Changing an antibody Fv against a DUF3168 domain-containing protein

The target is a DUF3168 domain-containing protein with this sequence: MANHIRQQIRERAGTVLTGLTTTGSNVFETRIYPLENTNLPALVIYTKNETSEPIVISTNRLMSRELELIVEVYVKQTSNFDDQVDKICKEVEVAISADTTLNSLAKDCFLQSTEIEYNTEGEQPLSYAVLTFLTNYYVQETAPDVAV

The starting Fv, numbered sequentially along each chain, is: VH: DVQLQESGPSLVKPSQTLSLTCSVTGDSVTAIAWSWIRKFPGNRLEYMGYVATDGNAFYNPSLKSRISITRDTSKNQYYLDLNSVTTEDTATYYCANRALDYWGQGTLVTVSA VL: DIVLTQSPATLSVTPGNSVSLSCRASQSVDEKLHWYQQKSHESPRLLIKYADELQSGIPSRFSGSGSGTDFTLSINSVETEDFGMYFCQQDEQRFPTFGGGTKLEIK

A model of the two together, with the target as the first chain:
């Protein structure tokens, strides 16, 4: 039995985002992970809220799901962290836009929102961006491990 | 399904440039990062470098002055050029994605006079 | 570079018995340690990702454990198709490195 499509989507995003110019191998697929300076700049990839709607009325419904695929961008506190955050965001956005079906797991994946958090108090990691990619995929109700 | 196919010469003379092509089907050379790896006689694997989604290339420092990895998006191919080869560059060369979960079949390249 | 040391270099086993292969890293790689099988004249095949995540299509007799610097690949009840080379690979740095391999052979 294959993994849930939501897990496969997260893992594909990790593949797409590994090796980017600025973050390299610093890609983490856990929502809460203690980041050390040797791991920055970094991407943290996870899924958040998902809504499901039946498309047909039947005993094994075709479900349309809208999944929030979250990419968090973390940088070291430096004098030009704004530029670093924007550079990484650009790299992430370009990479995802080149694979909007996430290798045919989804019907679409697009940037819904970007939230930038700037902390002037010197804590580590300080600055980050939260990119929310809205990801639409379909499954049969009884087979959430198979994309339709 | 993703498929990778290496092509190029099987024999190269010392001091020449080794040039290999990887043809990618089932994925895109711009969607993810793509790598070259080689396996020496005696089963030692060496990661050579990769080209990132933005076209920038990153090379193992052990090869930095001799290696070039480029791509052609219109052909969905990427390339290895290794300059000034010696017999110590004799190996089986593999293309693979950066995550190393898709590999080509490998091509043996022998460097000899 | 992070050096991965695999032991033993060769492991002879009778089919049906269980084995464990060791990989030790010269510095912490956290959980970013992967395992590959390579049979003669084939390309490497990914078995285990992130120390313990069994890949799709890989038999459940394979399992992985460890974190930091010490990692183990276990094969429960070895089958004849399992003979070949096994490599560990770290993905902590921009450029992965590989262990020297363990040859699993029939006793």
């Amino acid at each position: 039995m294959a993994n849930h499509i939501r897990q496969q989507i997260r893992e594909r995003a990790g593949t797409v985002l590994t090796g980017l110019t600025t973050t390299g191998s610093n890609v983490f697929e856990t929502r809460i992970y203690p980041l050390e300076n040797t791991n920055l700049p970094a991407l943290v990839i996870y899924t958040k809220n998902e809504t499901s709607e039946p498309i047909v009325i039947s005993t094994n419904r075709l479900m349309s799901r809208e999944l929030e695929l979250i990419v968090e961008v973390y940088v070291k506190q430096t004098s030009n962290f704004d530029d670093q955050v924007d550079k990484i965001c650009k790299e992430v956005e370009v990479a995802i836009s080149a694979d909007t079906t996430l290798n045919s797991l989804a019907k679409d994946c697009f940037l819904q929102s970007t939230e930038i958090e700037y902390n002037t108090e010197g804590e580590q990691p300080l600055s980050y961006a939260v990119l929310t990619f809205l990801t639409n995929y379909y499954v049969q109700e009884t087979a959430p491990d198979v994309a339709v | 399904d993703v498929q990778l196919q290496e092509s190029g010469p099987s024999l190269v003379k010392p001091s020449q440039t080794l040039s290999l092509t990887c043809s990618v089907t089932g994925d895109s050379v711009t969607a993810i990062a793509w790598s070259w790896i080689r396996k020496f006689p005696g089963n030692r694997l060496e990661y050579m470098g990769y080209v990132a989604t933005d076209g920038n290339a990153f090379y193992n420092p052990s090869l930095k002055s001799r290696i070039s990895i480029t791509r052609d998006t219109s052909k969905n191919q990427y390339y290895l050029d290794l300059n000034s080869v010696t017999t110590e560059d004799t190996a089986t060369y593999y293309c693979a994605n950066r995550a190393l979960d898709y590999w080509g079949q490998g091509t043996l390249v022998t460097v000899s006079a | 570079d992070i050096v991965l040391t695999q032991s033993p270099a060769t492991l002879s086993v009778t089919p049906g018995n269980s084995v464990s292969l060791s990989c030790r890293a010269s510095q912490s790689v956290d959980e970013k340690l992967h395992w590959y099988q390579q049979k003669s004249h084939e390309s490497p095949r990914l078995l285990i990702k992130y120390a313990d995540e069994l890949q799709s299509g890989i038999p459940s007799r394979f399992s992985g454990s460890g974190s930091g610097t010490d990692f183990t690949l276990s094969i429960n009840s070895v089958e004849t198709e399992d003979f070949g080379m096994y490599f560990c690979q770290q993905d902590e740095q921009r450029f992965p490195t590989f262990g020297g391999g363990t040859k699993l052979e029939i006793k």

Nothing here has been tested at the bench: the structures and all effects on binding are computed predictions.

The first mutant combines heavy-chain T53K with light-chain D91R. In the starting design, which serves as the parent, T53 in CDR-H2 grazes target V16, L20 and A95, while D91 in CDR-L3 just reaches target S25. The mutant scores far below the parent. It cannot be placed reliably on the target, so there are no new contacts to read. A charged lysine plausibly suits those nonpolar neighbours poorly, but the charge reversal at light-chain 91 could also be responsible.

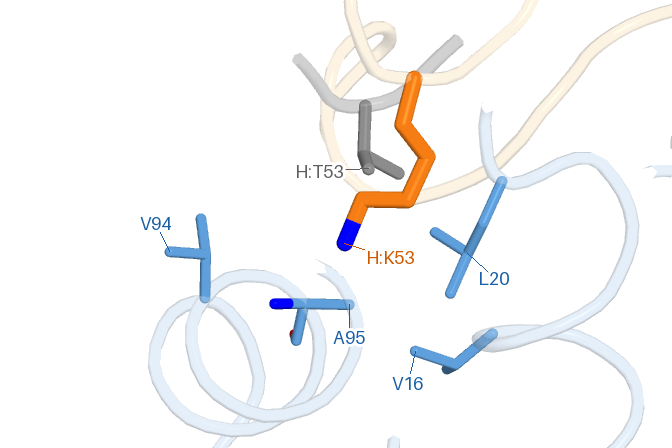
Heavy-chain T53K, with the old side chain in gray, the new one in orange, and target V16, L20, V94 and A95 in blue. Throughout, dashed lines are the polar contacts of just the one model drawn; only those that persist from model to model count as bonds in the text.

Heavy-chain T53V comes with light-chain E92N. The threonine again starts at the edge of target V16, L20 and A95, and E92 makes a backbone hydrogen bond to target S25. This mutant scores above the parent, and both changes carry forward. V53 now rests against target A95, while N92 only brushes target S25 and N39. Valine replaces threonine's hydroxyl with a methyl at nearly the same size, which probably suits this nonpolar patch, although neither change is tested alone.

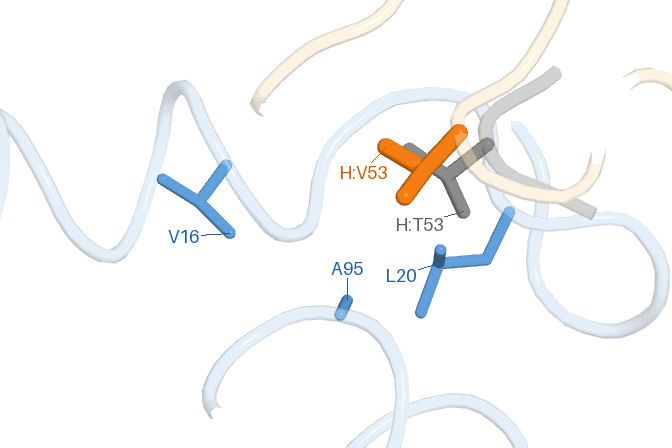
Heavy-chain T53V beside target V16, L20 and A95.

Next, heavy-chain G26R is paired with heavy-chain V53I. G26 in CDR-H1 lightly touches target N103, and V53 sits against target A95. The pair scores below the parent and is dropped. R26 gains no firmer hold on target N103, whereas I53 reaches target L20 as well as A95. Wider contact therefore need not mean a better design. Isoleucine may crowd the site, or the loop may need glycine's flexibility, but the contacts do not settle it.

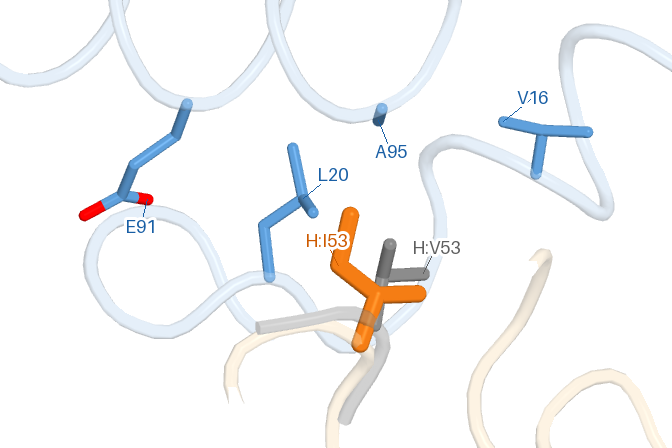
Heavy-chain V53I with target V16, L20, E91 and A95.

Another mutant carries heavy-chain D54P and light-chain S56R. D54 in CDR-H2 hydrogen-bonds to target T21, while S56 in CDR-L2 has only a glancing contact with target N3. It scores far below the parent, and no dependable binding arrangement emerges. Proline cannot supply aspartate's side-chain hydrogen bond and restricts the backbone, so a disturbed CDR-H2 is a reasonable guess. The added arginine may contribute too.

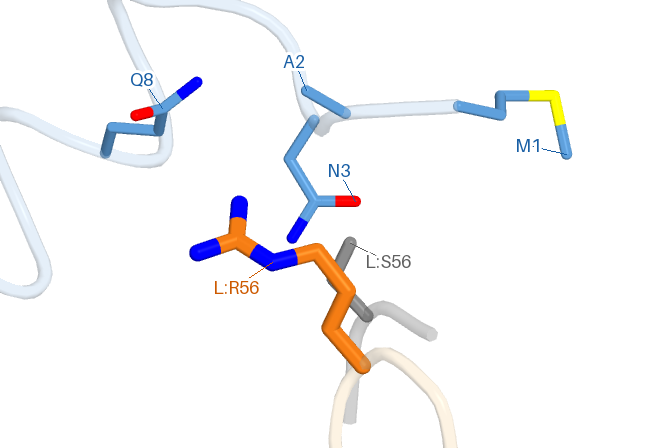
Light-chain S56R with target M1, A2, N3 and Q8.

Heavy-chain I32V and light-chain E31D each shorten a side chain by one carbon. I32 in CDR-H1 lies against T15 and V16 on a target helix, and E31 in CDR-L1 leans on and hydrogen-bonds to target Y33. The mutant scores about level with the parent, which is retained. V32 keeps the helix contacts, D31 has no lasting partner, and heavy-chain A99 now meets target T15. The smaller branched side chain seems adequate, though a gain and a loss could be cancelling.

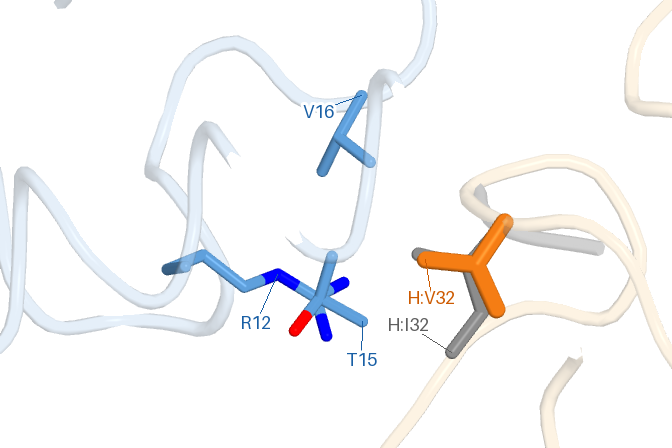
Heavy-chain I32V beside target R12, T15 and V16.

In the heavy chain, A31G is then tried with R98L. A31 in CDR-H1 contacts target D99, and R98 in CDR-H3 lies against target T18. Together the changes score far below the parent. L98 keeps the contact with target T18, but G31 only skims target R12, V16 and D99, and heavy-chain D54 loses its hydrogen bond to target T21. Removing alanine's methyl may cost packing and loosen the loop, although a poor fit of the leucine cannot be excluded.

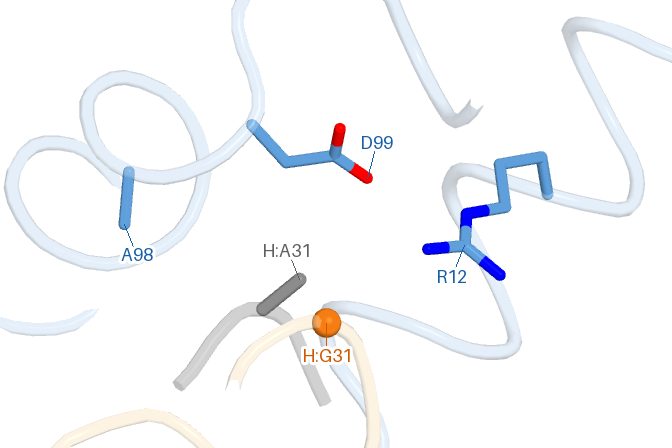
Heavy-chain A31G with target R12, A98 and D99.

Heavy-chain D54T is combined with light-chain Y50A. D54 is a hydrogen-bond partner of target T21, and this tyrosine, in CDR-L2, sits at the fringe of target V27 and E29. The result scores far below the parent, with no trustworthy placement on the target. Threonine may be a poor substitute for aspartate, or removing a large ring may deprive neighbouring loops of support. Both mutants that replace D54 fare badly, but each includes a second change.

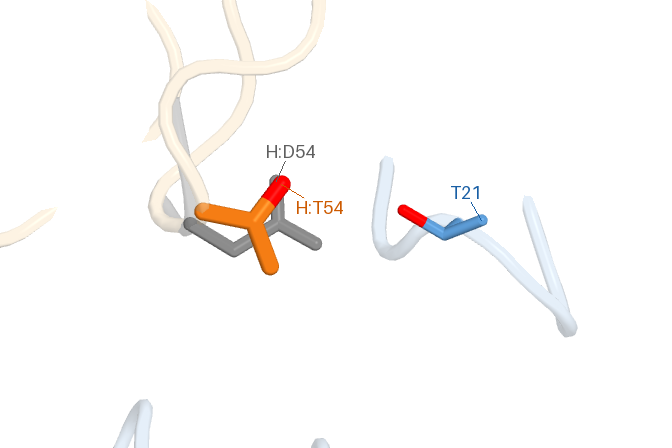
Heavy-chain D54T near target T21, with the mutant laid onto the parent's pose.

Heavy-chain F58S is made alone, at a CDR-H2 position whose ring rests on target T21. It scores far below the parent. The predicted complex becomes uncertain, and here the loss belongs to a single change. A small polar serine probably cannot replace the broad nonpolar surface that phenylalanine offers the target and nearby antibody residues.

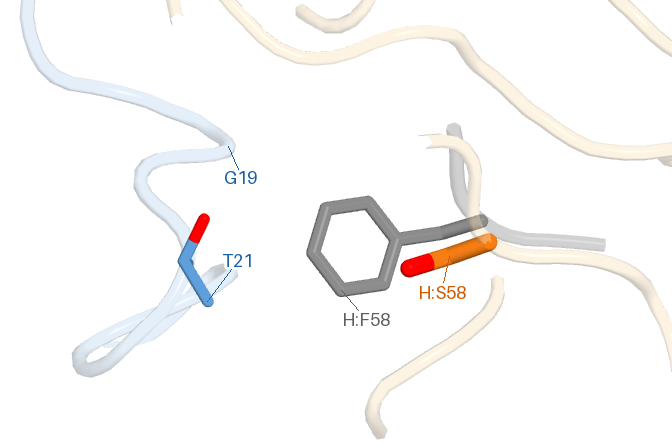
Heavy-chain F58S beside target G19 and T21.

Light-chain K32E reverses a charge in CDR-L1. The lysine hydrogen-bonds to the backbone of target S25 and V27 and lies along target F28. This mutant scores far below the parent. E32 still touches target F28, but the hydrogen bonds are gone. The likely reason is that lysine donates hydrogen bonds to backbone carbonyl oxygens, which a negatively charged glutamate cannot do.

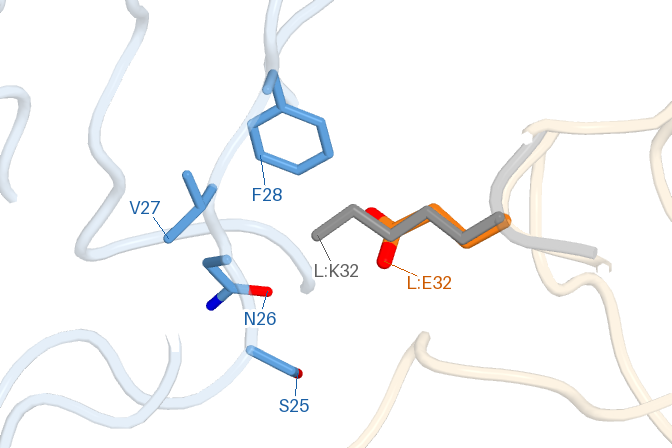
Light-chain K32E with target S25, N26, V27 and F28.

Heavy-chain I32V returns, now alongside light-chain R94T. I32 contacts target T15 and V16, and R94 in CDR-L3 hydrogen-bonds to the backbone of target T21. The combination scores far below the parent and yields no convincing complex. Because I32V appeared earlier in a mutant with little net effect, suspicion falls on R94T. Threonine is probably too short to reach the backbone that arginine engages.

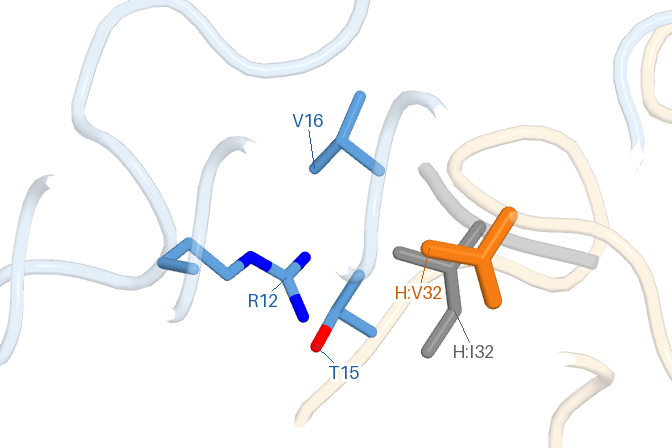
Heavy-chain I32V shown with target R12, T15 and V16.

Heavy-chain A99L enlarges a CDR-H3 residue that has no consistent target contact in the parent. The mutant scores above the parent and takes its place. L99 settles against target T15 and T18, while heavy-chain N56 loses its hydrogen bond to target T21. Leucine appears to fill space that alanine leaves open, and this seems to outweigh the lost bond. Threonines are polar, but their methyl groups give a nonpolar side chain something to rest on.

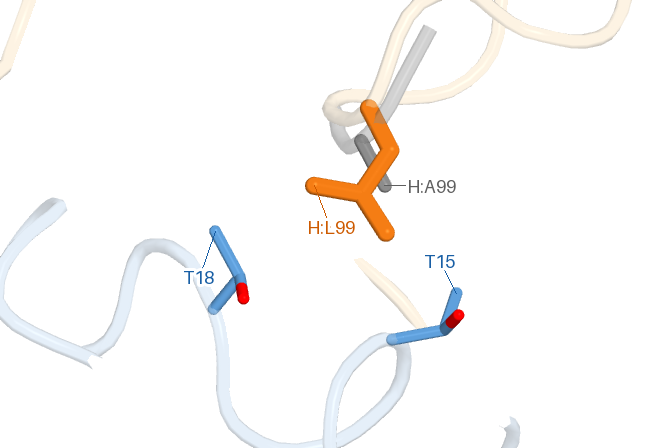
Heavy-chain A99L beside target T15 and T18.

Heavy-chain Y50H and F58L change two aromatic residues of CDR-H2. Y50 covers target G19 and hydrogen-bonds to its backbone, and F58 contacts target T21. This pair scores below the parent. H50 preserves the hydrogen bond but loses the packing, while L58 still meets target T21. Elsewhere, heavy-chain A31 loses its contact with target D99, and light-chain R94 its bond to the backbone of target T21. The smaller side chains may let the antibody shift, with effects well beyond the changed positions.

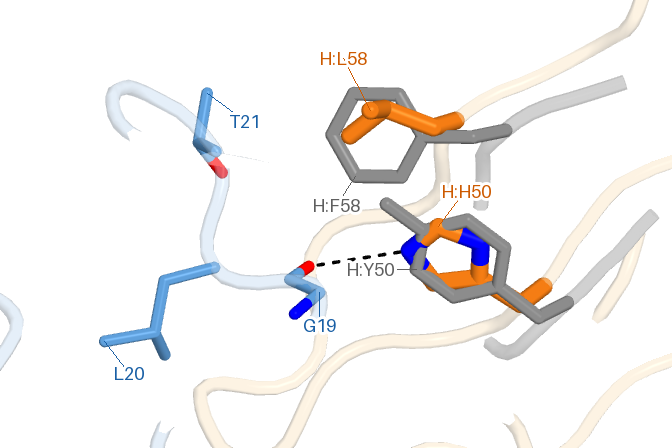
Heavy-chain Y50H and F58L with target G19, L20 and T21.

Heavy-chain R98I and light-chain D30L each replace a charged residue with a nonpolar one. R98 lies against target T18, while D30 in CDR-L1 only grazes target R31 and N39. Scoring above the parent, this mutant becomes the new one. I98 keeps the contact with target T18, and L30 finds the ring of target F28. Light-chain N92 also gains a hydrogen bond to target N39, and light-chain R94 a backbone hydrogen bond to target S25. Added nonpolar contact may seat the light chain better, but the credit cannot be divided between the changes.

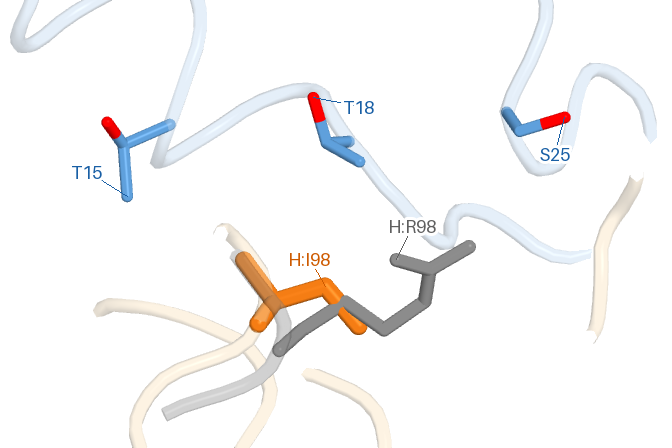
Heavy-chain R98I with target T15, T18 and S25.

Heavy-chain Y50F is paired with light-chain N92L. Y50 both rests on target G19 and bonds to its backbone, and N92 hydrogen-bonds to target N39. The mutant scores below the parent and is set aside. F50 stays against target G19 but, lacking a hydroxyl, makes no hydrogen bond. L92 trades the bond to target N39 for a backbone bond to target S25, and light-chain R94 loses its bond to the backbone of target L20. The missing polar contacts probably explain the drop, though either change could dominate.

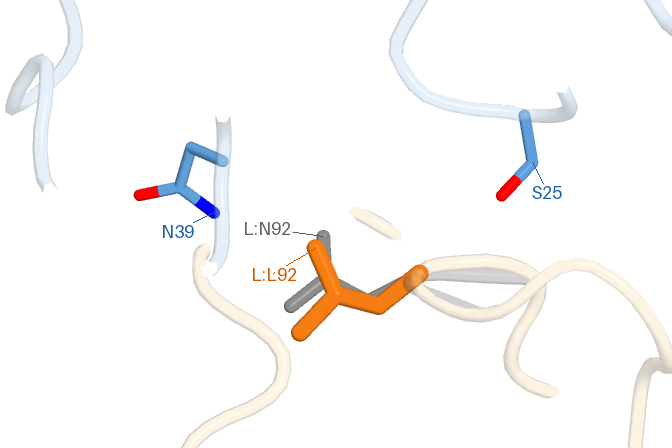
Light-chain N92L beside target S25 and N39.

The best design carries heavy-chain T53V, R98I and A99L with light-chain D30L and E92N. It scores far above the starting design, and its interface is predicted with confidence.

Its sequence is: VH: DVQLQESGPSLVKPSQTLSLTCSVTGDSVTAIAWSWIRKFPGNRLEYMGYVAVDGNAFYNPSLKSRISITRDTSKNQYYLDLNSVTTEDTATYYCANILLDYWGQGTLVTVSA VL: DIVLTQSPATLSVTPGNSVSLSCRASQSVLEKLHWYQQKSHESPRLLIKYADELQSGIPSRFSGSGSGTDFTLSINSVETEDFGMYFCQQDNQRFPTFGGGTKLEIK

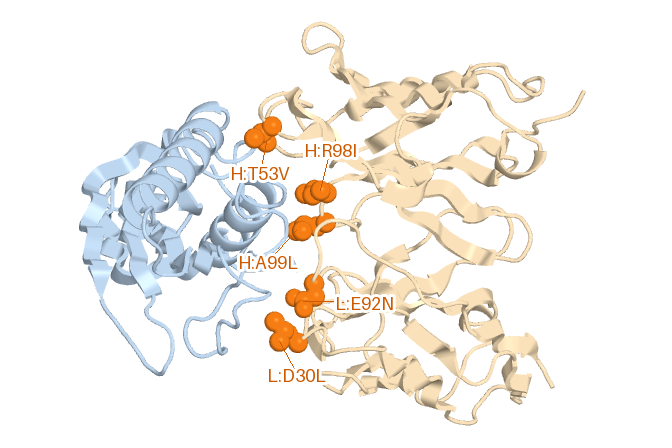
The whole final complex, with the target in pale blue, the antibody in pale orange and the side chains that differ from the start as orange spheres.

Against this target, the predictions favor nonpolar side chains of suitable size. In the heavy chain, that means valine at 53 against target A95, leucine at 99 against target T15 and T18, and isoleucine or valine at 32 against target T15 and V16. Heavy-chain I98 on target T18 and light-chain L30 on target F28 are favored as a pair. Of the retained changes, only A99L is shown to help on its own.

The predictions also favor aromatic rings and hydrogen-bond donors along the target loop from G19 to F28: Y50 and F58 in the heavy chain, and K32 and R94 in the light chain. The evidence is clearest for F58 and K32, each changed alone. Light-chain N92 adds a hydrogen bond to target N39. Modelled salt bridges join heavy-chain D27 to target R12 and light-chain K49 to target E11, though neither is tested.

The changes to avoid, by these predictions, are a negative charge at light-chain 32 and a small polar residue at heavy-chain 58. Paired changes argue more tentatively against shortening light-chain R94 and, in the heavy chain, against lysine at 53, glycine at 31, or replacing Y50 or D54.